Designing an antibody against an acidic helical face of TnpV

How does an antibody grip a helix crowded with glutamates? This site on the bacterial protein TnpV mixes carboxylates, which are costly to pull out of water, with a few hydrophobic side chains. All structures and binding outcomes here are computed, not measured.

Target: MSRELSTYEAIGGTYTEVDGVLYPNIVVSEEANVWVGKYGLLWMDYMKSNHADRYRHHIRMGTLNTKAFEVNEEAYEMLEGIVNQYLAKHKPQNAASTMEMWRLREQAKQMAEEVVLSDVVRKYH

Starting antibody Fv: VH: QVQLVQSGAEVQKPGASVKVSCKASGYTFTDYDLNWVRQATGQGLEWMGWMIPEIGVSGYAQKFQGRVTLTRNTSISTAYMELTSLRSEDTAVYYCATGVGEDEESRRALEYWGQGTLVTVSS VL: DIQLTQSPSSLSASVGDSVTITCRASQGIYDKLAWYQQRPGKVPEVLIYAASNLQSGVPSRFSGSGSGTDFTLTISSLQPEDVATYYCQKALGYFKTFGQGTRLEIK

In silico complex, binder last:
Amino acid sequence: MSRELSTYEAIGGTYTEVDGVLYPNIVVSEEANVWVGKYGLLWMDYMKSNHADRYRHHIRMGTLNTKAFEVNEEAYEMLEGIVNQYLAKHKPQNAASTMEMWRLREQAKQMAEEVVLSDVVRKYH
Amino acid sequence: QVQLVQSGAEVQKPGASVKVSCKASGYTFTDYDLNWVRQATGQGLEWMGWMIPEIGVSGYAQKFQGRVTLTRNTSISTAYMELTSLRSEDTAVYYCATGVGEDEESRRALEYWGQGTLVTVSS
Amino acid sequence: DIQLTQSPSSLSASVGDSVTITCRASQGIYDKLAWYQQRPGKVPEVLIYAASNLQSGVPSRFSGSGSGTDFTLTISSLQPEDVATYYCQKALGYFKTFGQGTRLEIK
């Protein structure tokens, strides 16, 4: 789940895949102008696929993008917490090495994202 | 009923450390995050950090990053706040606080507070 | 980090007055703002959650409004027991930052 999101995806746009081709699902909404972020969009996809009635409720109430933004904020805050705890326990052998620091930070982010996806993003709301 | 009971008052010297406990009862400890807030005499509320009991992950206000550690022991439903390298300006009442319940919006507010633990740092 | 700034820092008013306290967030937080009352010598208590929802047991003379970055707490028909410090708090995400507080006194 690490691909970059397009502008359409970042503002709540979704796709239907047919024979390997993605077609945008254009939904006109008062919340179309709200940035929901990477994890907000992943949460929307999770809800659409796994909790369709709740997803439709959010659309009816106009709360989908607001909740998605909330999930995105929680996800990044948890990610930072996990990364900081990892880096506190795993120091580079050469503290001046920018390559070692980058590698450790990337390892921390990859491990942390698994936890964030399971504990924040793939949750019923 | 939800209750948070904190350890007793502490007196410490500059440079020392303090660890305050917060025992939870009346709710499922691992289902809700827990926060630590302090208040110096005559001053405002200062949020210190959050902790998720189920997975032991914590985050801190930037001011406290590097000096505070939030932990827990889930088998006894108890959270801990440890503050190191104490200074006189760390003299304050320290609170644990949480929101509990099925309503996501209402539990974002900190409805339940411990009684507070006075930490005094003096030479 | 999102910061909250309250205005005014203190105010003095008479019983029966209507007072308004404002809270400004450094970034948009939708309606994810809570208001607290802390009476002298007591722990804080929730007044309002989600910007405008009155907490159970809180008198109806308290009301909240706003969204995005600008929020208000209004106390209509001020009572003697409303002497307290009032705080706003960001309730978006895990970071629960407080405003600096507004001290209310009765003349």

Numbering runs sequentially along each chain. Antibody residues are marked HC (heavy chain) or LC (light chain), and unmarked residues belong to TnpV. Each variant is made from and compared with the current lead, initially the starting antibody.

Would the HC R108->G/LC G93->N variant bind better or worse than the current lead? Prediction: Far worse. HC R108, in CDR-H3, forms salt bridges with E70 and E74, while LC G93 only grazes E74 and E77. Glycine cannot make those bridges, but the variant has no reliable modelled pose and either change could contribute.

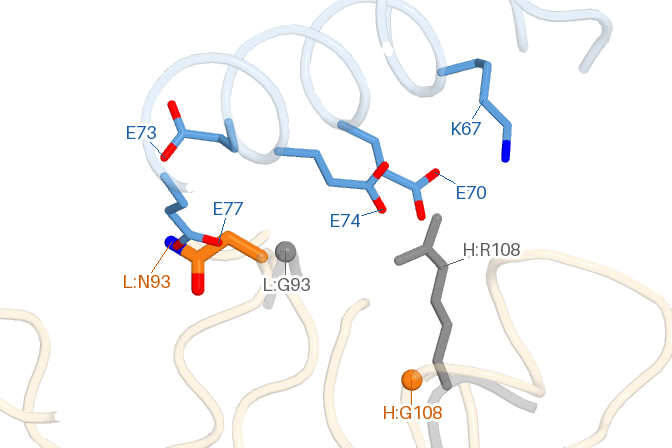
HC R108->G/LC G93->N overlaid on the earlier pose near E70, E74 and E77, with old side chains gray, new ones orange and target residues blue. Only one of the repeated predictions is pictured each time, with dashes for its possible hydrogen bonds; the text counts only contacts that most of the models share.

Is binding lower or higher after HC R108->N alone? Prediction: Much lower. Again the antibody cannot be placed with confidence. Asparagine is short and neutral, so arginine's reach and charge probably outweigh its repulsion from nearby K67.

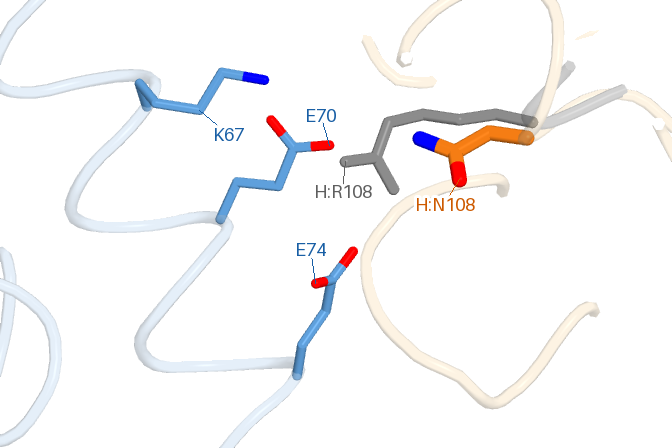
HC R108->N overlaid on the earlier pose beside K67, E70 and E74.

Does LC Y30->E tighten or loosen the modelled complex? Prediction: It loosens it greatly. This CDR-L1 tyrosine lies against T66 and F69, and no dependable pose emerges with glutamate. Trading a ring for a carboxylate likely sacrifices packing and adds repulsion from the acidic surface.

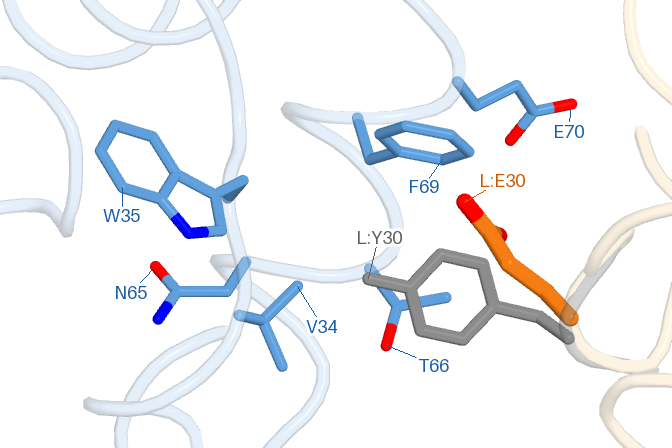
LC Y30->E overlaid on the earlier pose near T66, F69 and E70.

What is the verdict on HC E104->D/HC A109->S? Prediction: Detrimental. HC E104 pairs with K67 and both rests against and hydrogen-bonds to H125. The shorter aspartate keeps the salt bridge, but loses H125 and sits near the like-charged E70. Neither residue at HC 109 makes steady contact, so lost reach is a plausible cause, though it is not isolated.

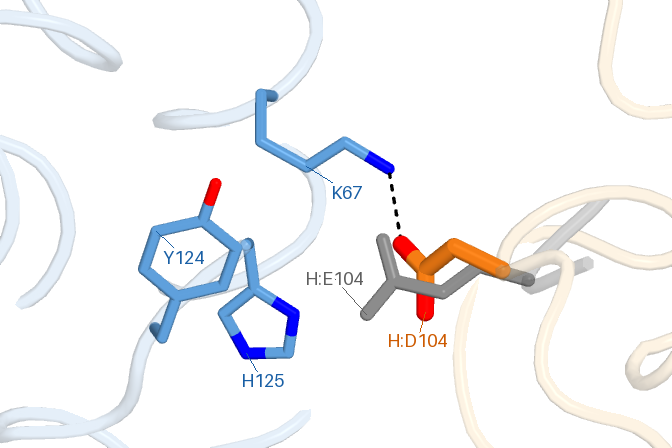
HC E104->D with K67, Y124 and H125.

Would you expect HC E105->Q/LC F95->H to loosen the antibody's hold? Prediction: No, the hold is about the same. Glutamine gives up a salt bridge to K67 but replaces repulsion from E70 with a hydrogen bond. Histidine preserves the packing and backbone hydrogen bond to E77. Elsewhere, HC V57 loses its packing with G81, and HC E104 with H125. Gains and losses may cancel, and neither change is kept.

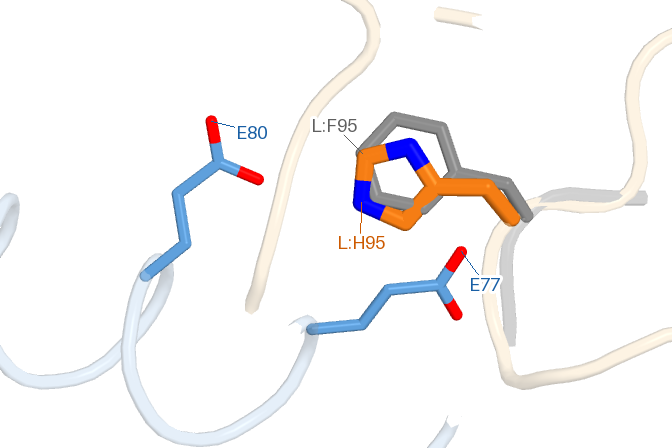
LC F95->H with E77 and E80.

What is the expected outcome of LC G28->A? Prediction: Probably unchanged binding. Glycine just brushes F69 and alanine makes no lasting contact, which suggests a peripheral position. The current lead stays.

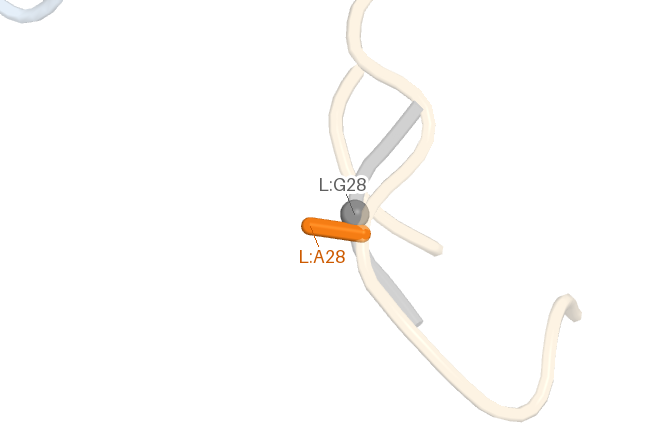
LC G28->A, with no target residue close enough to draw.

Would the LC Y94->N/LC F95->W variant bind better or worse? Prediction: Far worse. In CDR-L3, LC Y94 lies across E74, E77 and M78, LC F95 rests on E77, and both make backbone hydrogen bonds to E77. The variant gives no trustworthy pose, so lost tyrosine packing and tryptophan's bulk both remain possible causes.

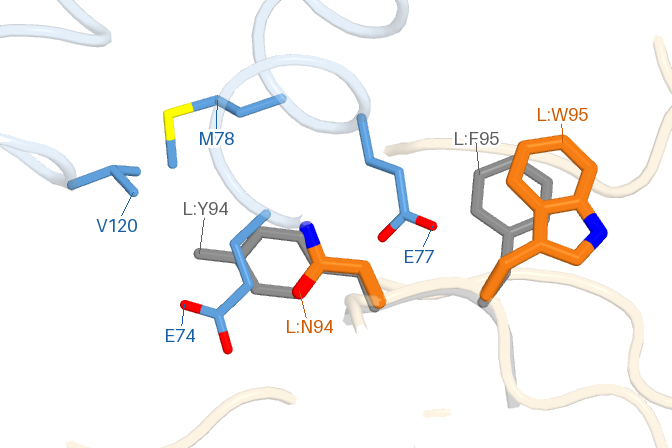
LC Y94->N/LC F95->W overlaid on the earlier pose near E74, E77 and M78.

Is binding lower or higher after HC G56->T/HC S58->Y? Prediction: Much lower. Both original CDR-H2 residues make backbone hydrogen bonds to Q85. Tyrosine keeps its bond and adds packing, but threonine hardly reaches Q85. The antibody shifts, losing the packing of HC I55 with M78, HC V57 with G81 and LC Y94 with E77. The loop may need a small residue at one or both positions.

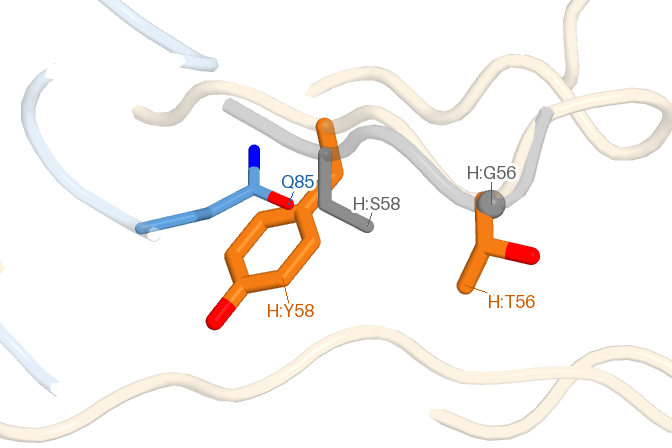
HC G56->T/HC S58->Y beside Q85.

Does LC Y94->N alone tighten or loosen the modelled complex? Prediction: It loosens it greatly. Even with LC F95 intact, no convincing pose is found. Asparagine presumably cannot replace the broad ring covering E74, E77 and M78.

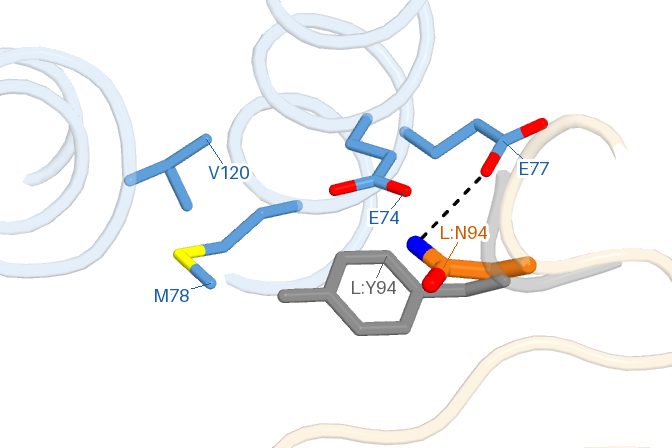
LC Y94->N with E74, E77, M78 and V120.

What is the verdict on LC Y30->L/LC Y94->F? Prediction: Strongly detrimental. Leucine removes the ring beside T66 and F69, and phenylalanine removes the hydroxyl from the ring beside M78. With the pose uncertain, their effects cannot be separated, but hydrophobicity alone seems insufficient for this pair.

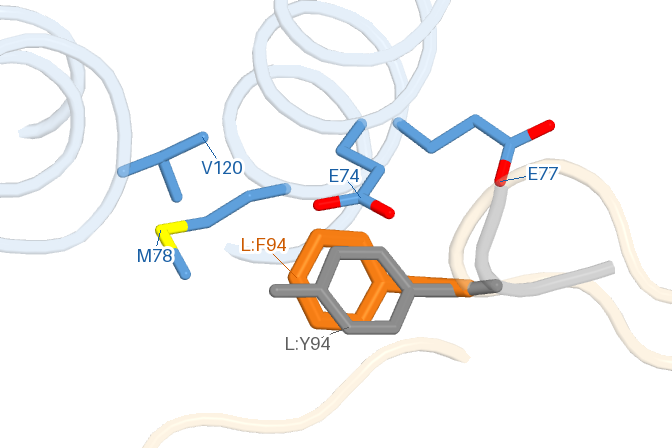
LC Y94->F with E74, E77, M78 and V120.

Would you expect HC I52->K to loosen the hold? Prediction: No, it tightens it. This CDR-H2 isoleucine scarcely reaches M78, whereas lysine packs against it. Lysine's long hydrocarbon stem probably supplies the reach, and its charge may suit the acidic surroundings, although no salt bridge appears. This variant becomes the current lead.

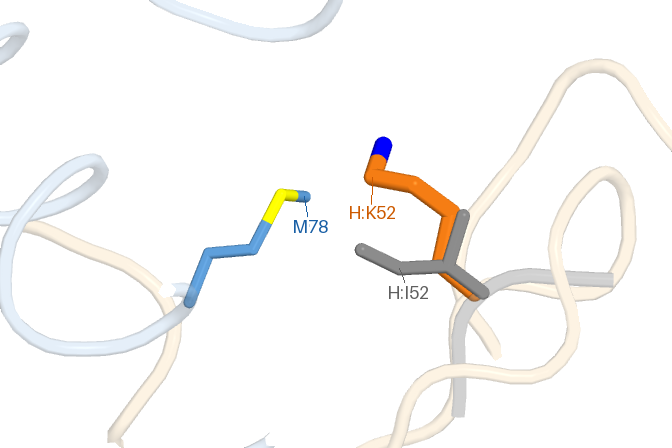
HC I52->K beside M78.

What is the expected outcome of HC K52->S? Prediction: Probably much diminished binding. Serine loses contact with M78, consistent with a need for length. LC L92 also comes away from E73 and HC E104 approaches the like-charged E70. A new salt bridge from LC K90 to E77 apparently cannot compensate, and HC K52 stays.

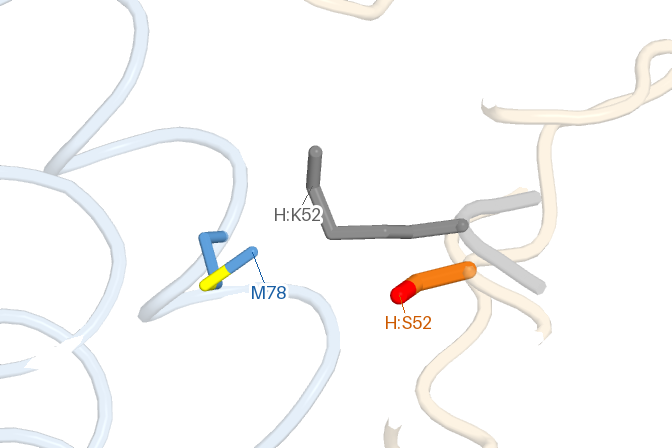
HC K52->S beside M78.

Would the LC Y94->T/LC F95->K variant bind better or worse than the current lead? Prediction: Worse. Threonine keeps E74 packing and adds a hydrogen bond to E77, but no longer packs against E77 or M78. Lysine retains the E77 contacts and pairs with E80. HC K52 replaces HC R108 as the salt-bridge partner of E74, and HC S58 gains a backbone hydrogen bond to Q85. The added polar contacts seem not to repay the losses.

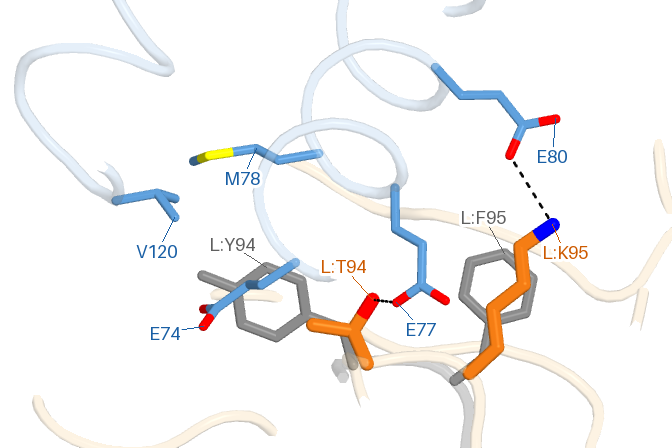
LC Y94->T/LC F95->K with E74, E77, M78 and E80.

Is binding lower or higher after LC K32->R/LC F95->H? Prediction: Higher. Like the lysine it replaces in CDR-L1, arginine packs and pairs with E70, though it also approaches the positive K67. Histidine stays against E77 without the backbone hydrogen bond, and HC E105 loses both its K67 bridge and its E70 repulsion. These contacts do not clearly explain the gain. Both changes enter the current lead.

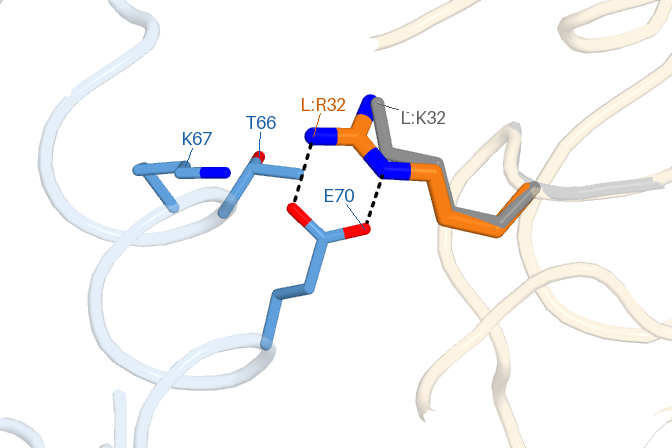
LC K32->R with T66, K67 and E70.

Does HC K52->I/LC R32->K tighten or loosen the modelled complex? Prediction: It loosens it greatly. The restored isoleucine only skims M78, the restored lysine only skims E70, and HC E105 again sits near E70. Only LC H95 now differs from the starting antibody, so that histidine alone is unlikely to account for the lead's advantage.

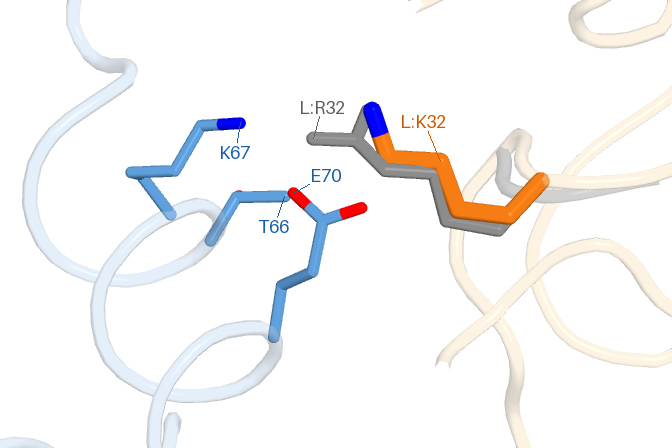
LC R32->K with T66, K67 and E70.

What is the verdict on LC Y30->D/LC G93->S? Prediction: Strongly detrimental. Aspartate loses T66 and F69, while serine, like glycine, makes only glancing contact. The pose shifts, taking HC I55 off M78 and undoing the packing of LC R32 with E70. This echoes glutamate at LC 30, though serine may contribute.

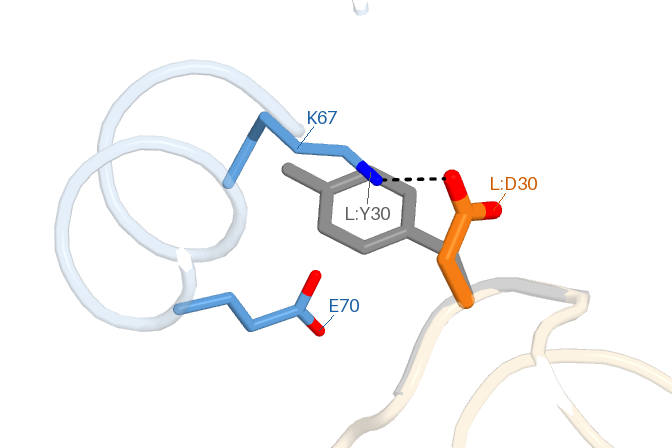
LC Y30->D near K67 and E70, with the previous antibody overlaid on the new pose.

Would you expect LC Y94->T/LC H95->L to loosen the hold? Prediction: Yes, greatly. Threonine again trades packing with E77 and M78 for a hydrogen bond to E77. Leucine rests on E77 and regains the backbone bond, HC K52 pairs with E74, and HC V57 meets G81. The missing tyrosine ring is a likely cause, though losing histidine may also matter.

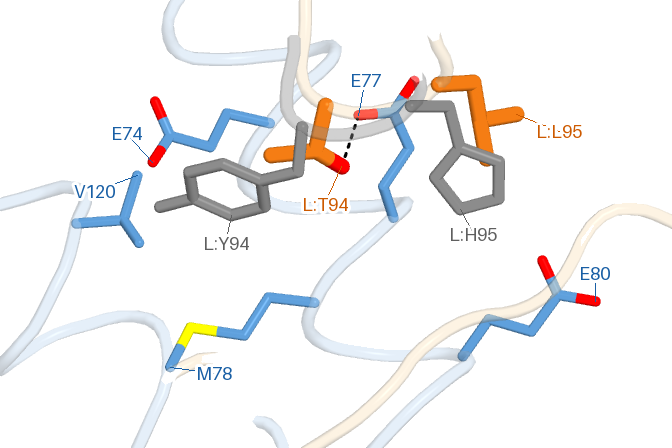
LC Y94->T/LC H95->L with E74, E77, M78 and E80.

Which design comes out best? It carries HC I52->K/LC K32->R/LC F95->H and is predicted to bind far better than the starting antibody, with a confidently modelled interface.

Final antibody Fv: VH: QVQLVQSGAEVQKPGASVKVSCKASGYTFTDYDLNWVRQATGQGLEWMGWMKPEIGVSGYAQKFQGRVTLTRNTSISTAYMELTSLRSEDTAVYYCATGVGEDEESRRALEYWGQGTLVTVSS VL: DIQLTQSPSSLSASVGDSVTITCRASQGIYDRLAWYQQRPGKVPEVLIYAASNLQSGVPSRFSGSGSGTDFTLTISSLQPEDVATYYCQKALGYHKTFGQGTRLEIK

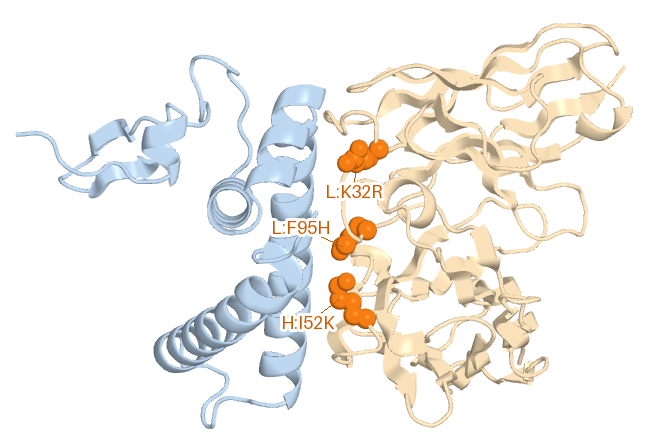
The final complex, with TnpV pale blue, the antibody pale orange and the side chains that differ from the start as orange spheres.

What does this target want from a binder? The predictions favor long, positive side chains facing the acidic helix: HC R108 bridging E70 and E74, LC R32 at E70, and HC K52 reaching M78 alongside HC W50 and HC I55. They favor tyrosines at LC 30, against T66 and F69, and at LC 94, across E74, E77 and M78. Glutamate at HC 104 appears to suit K67 and H125, and histidine at LC 95 is accommodated beside E77, although its effect is not separated from that of LC R32.

The predictions argue against shortening HC 52 or HC 108, putting an acid at LC 30, replacing LC Y94, or enlarging HC 56 and HC 58 together near Q85. Extra hydrogen bonds and salt bridges appear to be poor compensation for lost packing around M78.